The surface this nanobody covered was a largely helical patch on a J domain-containing protein from Marinoscillum, with exposed hydrophobic side chains lying beside several basic ones.

Target sequence: MNLRAYLIGKKIDPDRLKSNESDLYKSFNIIFSQMHPDSFTAQKLFLINKLRRKYRLEKEPEENAVKQVKKVKPKIVPRLK

Starting nanobody: QVQLQESGGGLVQAGGSLRLSCAASGGTSKILVMAWFRQAPGKAREFAAGILTINGATDYEDSVKGRFTISRDNAKNTMYLQMNSLKPEDTAVYYCAALERRDDADPQEASDYAYWGKGTQVTVSS

Predicted complex (target, then binder):
């Protein structure tokens, strides 16, 4: 799993994060490649939650327009193995 | 069976300082976050400060940032909250809390914390 897919799974908009926090994004790429995603989440727990609030992934184009909640399910390509 | 005991609350003049302590005992190896929550009269219990046990990273609510400092003594299993430049709006019951390791935990969400102390009153007079 790459950093972009990880961020989408955490409801963080990776393009907004990259554009607004370019140095942090580069650091995340290096650190994320060196550990299991669960370890990355644990070590960065406060920061991940803060970034989710600041750069929340907007709704995916999905037919769940009546729901106010759980925004969208990410459209993950099946070849993630 | 994690047990948490706070101490250090009391009455203090505005502008003063207090240091809260939270001693942790029992099976603490699973604890990922130790945190202070506070509950002012008539309000919900709110996150004030937290510290990660695995690397010492900290987080603060915006209204206390720069005035409060959380720290941890690993040898004593004790967490501290140094509260400086206290204001009347800091008046609250302060709770020590511990969050078990979880992938989807939100450390600012009180309902995600499994262990709680009894609370210690902090009163800041104007």

All structures and changes in binding described here came from computation, and none was measured. Residues are numbered sequentially along each chain, not by an antibody scheme.

In the starting model, the target's L45 and F46 were covered by the binder's L32 and V33 from CDR1, L52 and D59 from CDR2, and P107 from CDR3. The binder's I54 lay against target A42 and Q43, while D106 and Q108 reached target R53. This design was the first lead.

Applied to this binder, T58S was predicted to be detrimental to binding. Threonine and serine both only grazed the target's F46, and although the binder's D106 gained a hydrogen bond to target N49, that brought no net benefit. The contacts did not explain the loss.

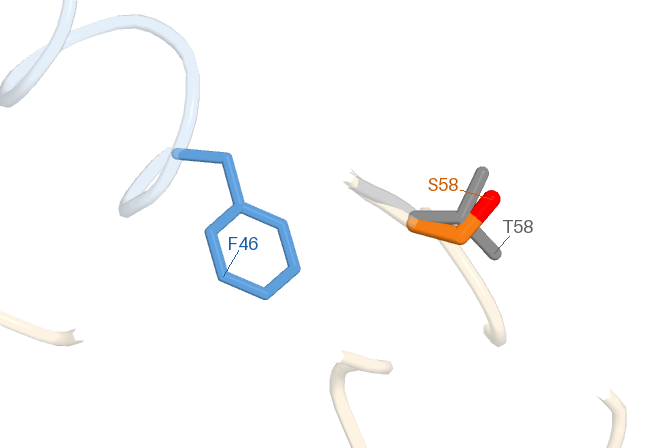
T58S near target F46, with the old binder laid onto the new pose; in close-ups the old side chain is gray, the new one orange and target residues blue. The close-ups each come from a single predicted structure, whose polar contacts are dashed; some don't hold up in repeat predictions, and the text doesn't count them.

On a quick pass, N55H with D59W seemed to hurt predicted binding badly. N55 had hydrogen-bonded to the backbone of target Q43, and D59 had rested on F46 while forming a salt bridge with K50. The mutant could not be placed reliably. Either larger ring might have been hard to accommodate, but their effects could not be separated.

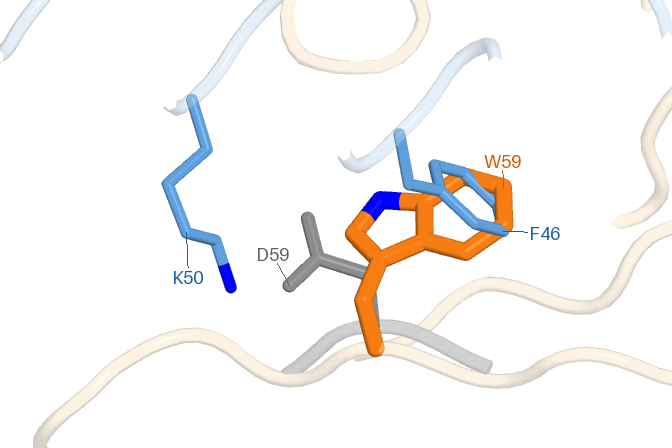
D59W beside target F46 and K50, with the mutant laid onto the earlier design's pose.

Relative to the current lead, D104V seemed to favor complex formation in the model. The aspartate had made no consistent contact, whereas valine settled against target K10 and R52. Lysine and arginine have long aliphatic stems, which probably suited a small hydrophobic partner. Elsewhere, the binder's A105 backbone gained a hydrogen bond to R52, D106 one to N49, and R101 a salt bridge to D38. Like-charge approaches between binder K65 and target K50, and binder D103 and target D38, disappeared, as did the hydrogen bond from Q108 to R53. This mutant became the lead.

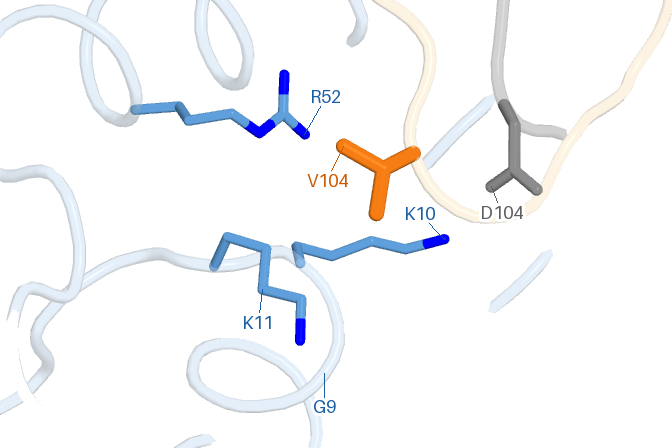
D104V with target G9, K10, K11 and R52.

Together, I51T and T58I were predicted to weaken binding. Both CDR2 positions stayed at the fringe of target F46, and the binder's R101 lost its salt bridge to D38. Altered support for the loop was a possible cause, though neither edit could be singled out.

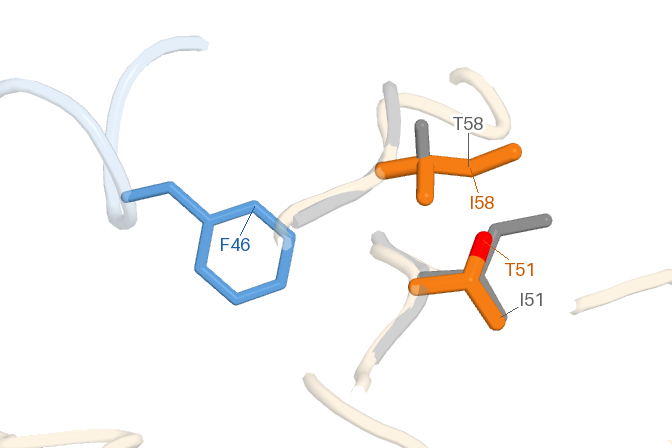
I51T and T58I near target F46.

D106G appeared to hurt modelled binding severely. The aspartate had lain against target N49, hydrogen-bonded to it and paired with R53. Glycine kept only a glancing contact with N49, and the binder moved, losing the R101 salt bridge and a hydrogen bond from the D103 backbone to target K10. The carboxylate had probably helped fix CDR3 in place.

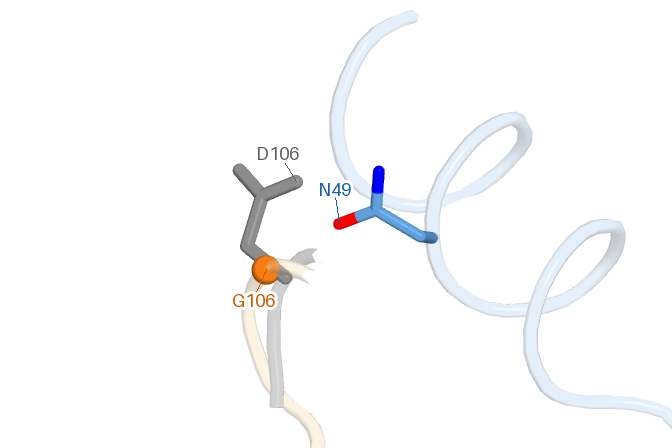
D106G by target N49, with the old binder laid onto the new pose.

Compared with the current lead, P107F strongly disfavored the predicted complex. Proline had nestled among target L45, F46 and N49, and with phenylalanine no dependable binding mode emerged. The site may have been too tight for an aromatic ring, or the loop may have needed proline's restricted backbone.

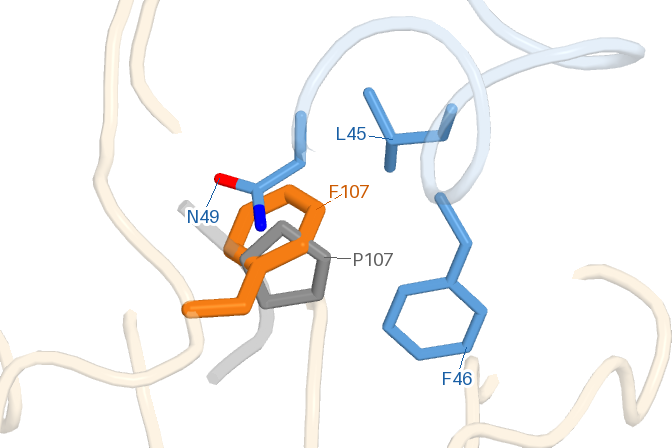
P107F among target L45, F46 and N49.

The pair D59N and P107W was predicted to be highly detrimental. It removed the charge that had paired with target K50 and put a still larger ring beside L45, F46 and N49. The binder's placement was again uncertain. Tryptophan could have accounted for this, given the phenylalanine result, but D59N was not tested alone.

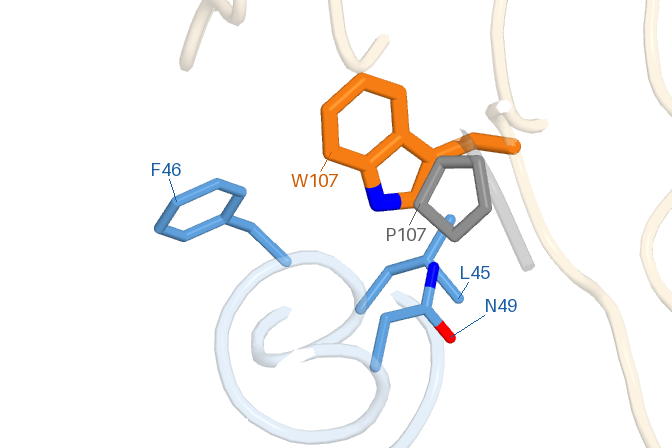
P107W with target L45, F46 and N49.

At first look, D106R seemed very costly to predicted binding. Arginine only skimmed target N49 and replaced the salt bridge to R53 with a positive charge near an already basic surface. The binder's Q108 recovered its hydrogen bond to R53, but that did not compensate, and R101 lost its pairing with D38.

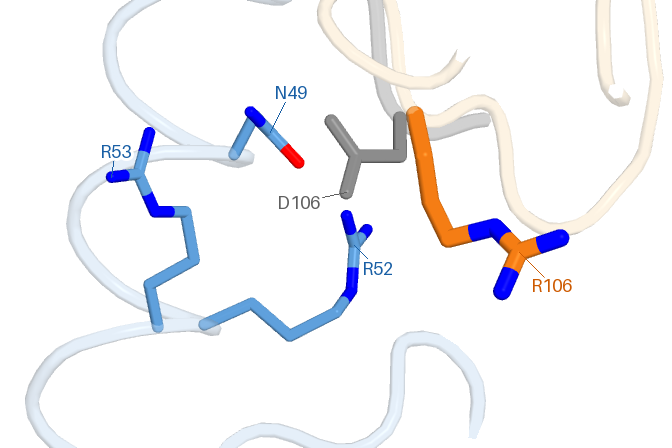
D106R near target N49, R52 and R53.

Against the current lead, L32F with R102Y made complex formation look much less favorable in the model. Leucine had touched target A42, and phenylalanine reached L45 as well, while tyrosine gave up the arginine's faint contact with K10. The binder shifted, breaking the links from R101 to target D38 and from D103 to K10. Which edit drove this remained unclear.

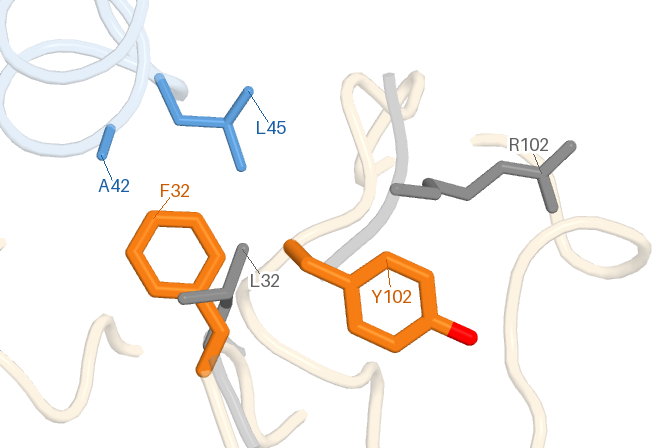
L32F and R102Y with target A42 and L45, the old binder laid onto the new pose.

In this binder, D106A was expected to be very damaging to binding. A methyl group could supply neither the hydrogen bond to target N49 nor the salt bridge to R53, and the model found no convincing arrangement. Since alanine fared poorly too, glycine's flexibility was unlikely to be the whole explanation for D106G.

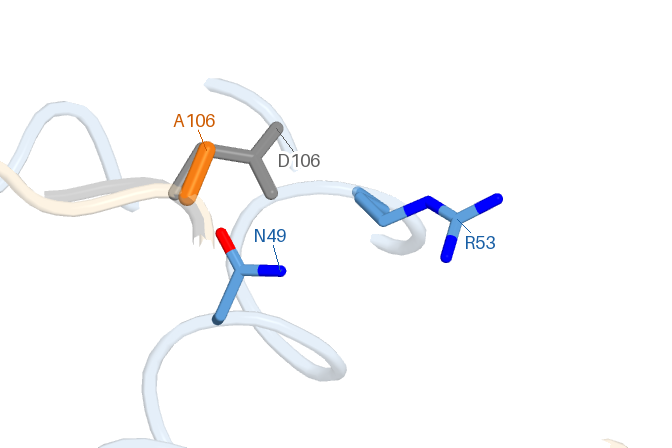
D106A beside target N49 and R53.

R102D seemed to reduce predicted binding sharply. The arginine had only brushed target K10, and aspartate found no lasting partner. Losses appeared nearby, in the R101 salt bridge to target D38 and the A105 backbone hydrogen bond to R52. This suggested that position 102 influenced the shape of CDR3.

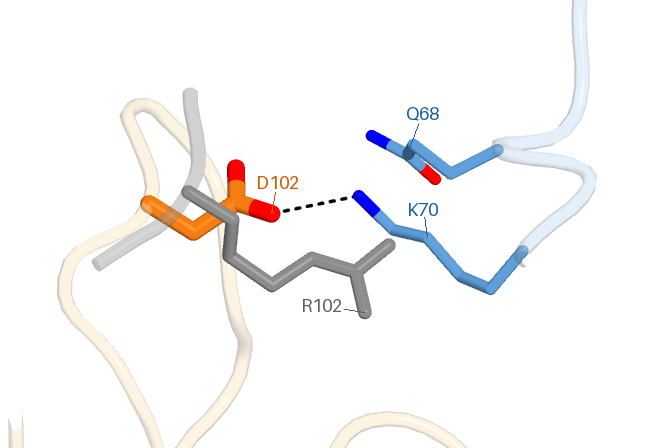
R102D with target Q68 and K70, the old binder laid onto the new pose.

Relative to the current lead, Q108L was computed to favor the complex. Glutamine had by then been in only marginal contact with target N49 and R53, whereas leucine lay against R53, plausibly along its aliphatic stem as valine did at K10 and R52. The R101 salt bridge to D38 was lost here too, so it was evidently dispensable. Q108L joined D104V in the lead.

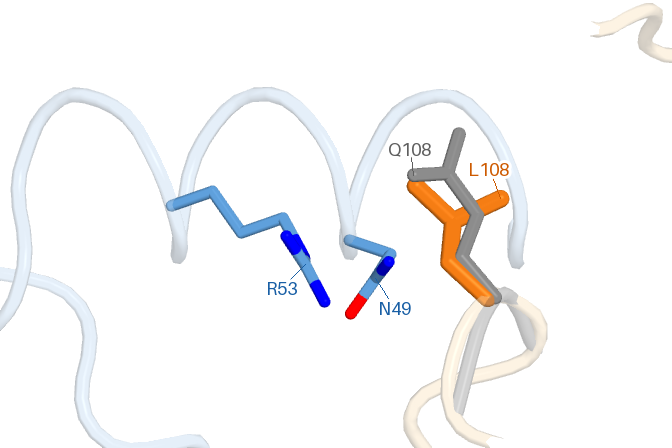
Q108L with target N49 and R53.

Applied to the new lead, T58L was predicted to be strongly detrimental. Leucine got no more purchase on target F46 than threonine had, and the binder's A105 lost contact with L45. So peripheral a contact hardly explained the size of the effect; threonine may have mattered to CDR2's own structure.

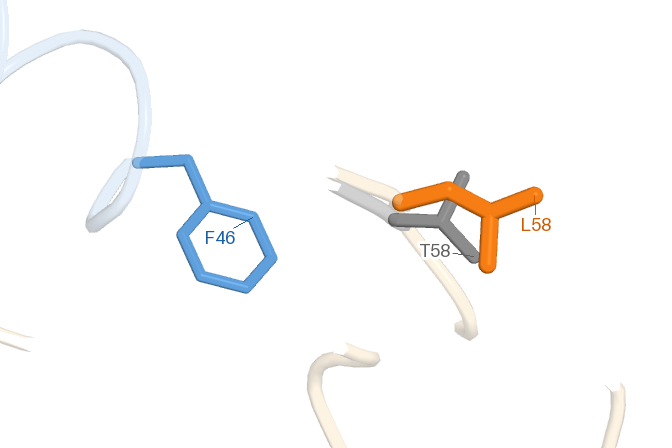
T58L near target F46.

A quick look at A105P suggested a neutral effect on predicted binding. Like alanine, proline rested on target L45 and kept the backbone hydrogen bond to R52. The binder's V104 additionally reached K11, without a clear benefit, and the lead stayed unchanged.

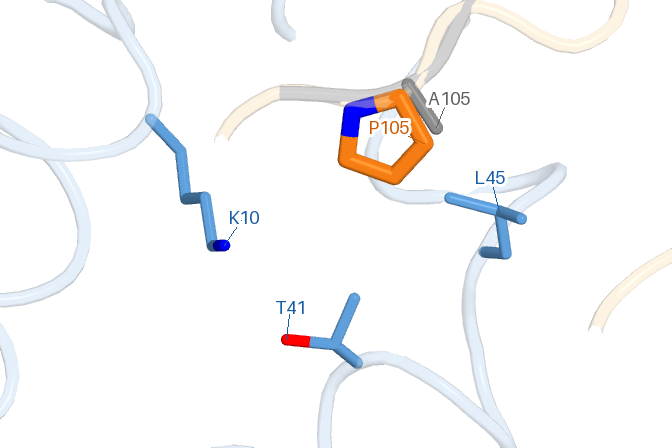
A105P with target K10, T41 and L45.

Set against the current lead, G50S with D106E heavily disfavored the modelled complex. The binder's G50 had sat at the edge of target F46, and D106 had engaged N49 and R53; the mutant had no trustworthy placement. Glutamate preserved the charge but may have been too long, although the serine prevented a clean attribution.

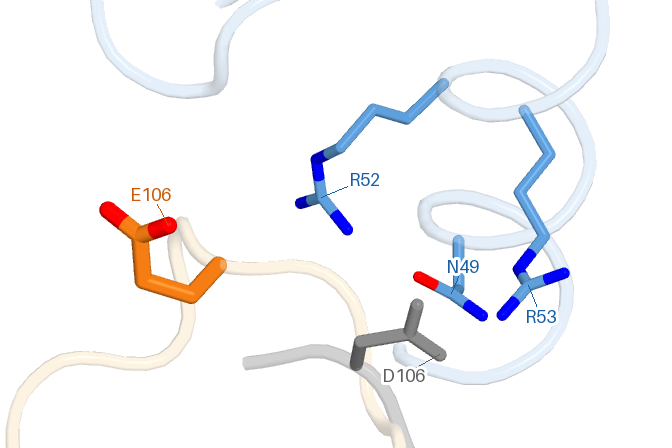
D106E near target N49, R52 and R53, with the mutant laid onto the earlier design's pose.

Combined, R102P and D103G were predicted to impair binding greatly. Neither new residue held on to the target, so the light touch of R102 and the backbone hydrogen bond of D103, both at K10, were gone. The binder's V104, A105 and D106 also loosened from R52, L45 and N49, respectively. A change in loop conformation would fit such a spread of losses.

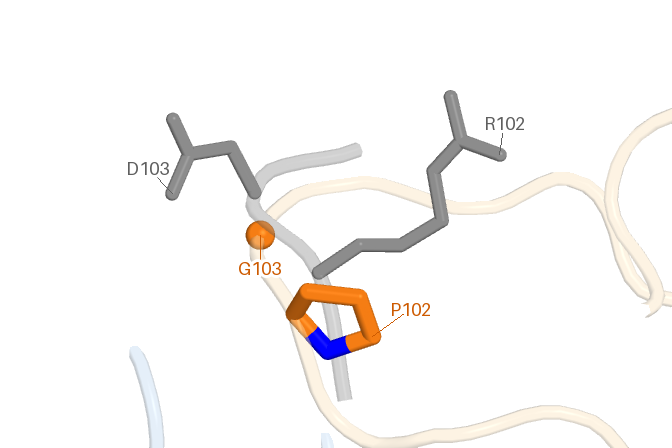
R102P and D103G, with the old binder laid onto the new pose and no target residue close enough to draw.

On inspection, R101P with A105P seemed to help predicted binding. R101 had only grazed target D38 and A42, and its replacement made no persistent contact. P105 stayed on L45 without the hydrogen bond to R52, and V104 reached K11, while L32 eased away from L45 and D106 lay less snugly against N49. These contacts did not obviously explain a gain. Because A105P alone had been neutral, R101P was implicated, by itself or through the pairing, perhaps by stiffening CDR3 in a suitable shape. Both edits were carried forward.

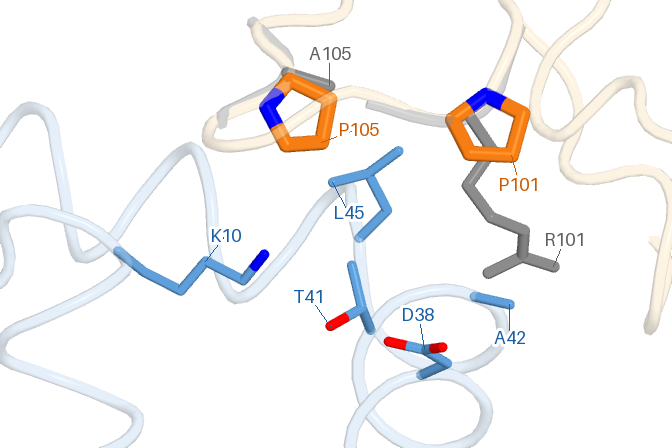
R101P and A105P with target K10, D38, T41, A42 and L45.

Compared with this lead, P105R was strongly unfavorable to the computed complex. Proline had sat against target L45, but arginine scarcely met L45 or R52. The binder's V104 came away from K11 and R52, and I54 from A42. A long cationic side chain probably fitted poorly where compact alanine and proline had both served.

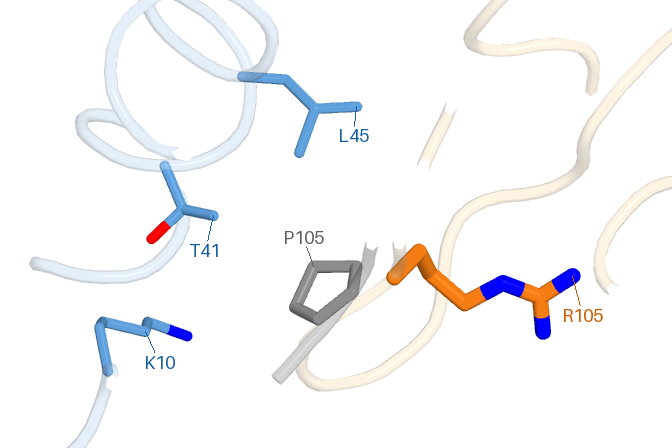
P105R with target K10, T41 and L45.

On its own, G50S was predicted to be detrimental to binding. Serine pressed on target F46, which glycine had only skirted, and the binder changed position, bringing L32 back against L45. Despite the added contact the lead was retained; glycine may have left room that F46 needed.

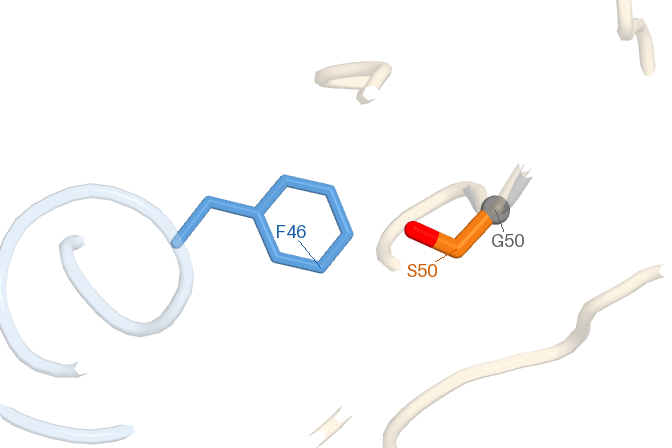
G50S beside target F46, with the old binder laid onto the new pose.

The best design overall carried R101P, D104V, A105P and Q108L, all in CDR3. It was predicted to bind far better than the starting nanobody, with a confidently modelled interface.

Final sequence: QVQLQESGGGLVQAGGSLRLSCAASGGTSKILVMAWFRQAPGKAREFAAGILTINGATDYEDSVKGRFTISRDNAKNTMYLQMNSLKPEDTAVYYCAALEPRDVPDPLEASDYAYWGKGTQVTVSS

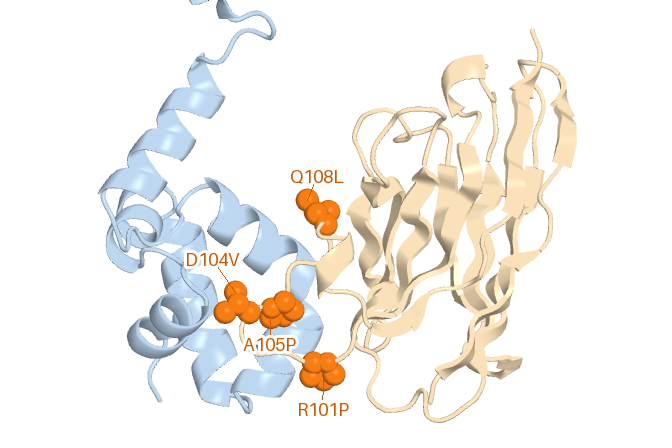
The final complex, with the target pale blue, the binder pale orange and side chains that differ from the start shown as orange spheres.

For this target, the predictions favored close, compact coverage of L45 and F46, supplied by the binder's V33, L52, D59, P105 and P107, with L32 and I54 against A42 and N55 hydrogen-bonded to the Q43 backbone. At the basic rim they favored aliphatic side chains: valine at binder position 104 against K10, K11 and R52, and leucine at 108 against R53. Position 106 did best as aspartate, linking N49 and R53, while the D103 backbone held K10. Proline at 101, together with proline at 105, appeared to suit the loop.

The predictions argued against aromatic bulk at binder position 107, arginine at 105, and removing or reversing the charge at 106. They also favored leaving the binder's G50, T58 and R102 alone, even though these residues made little direct contact with the target.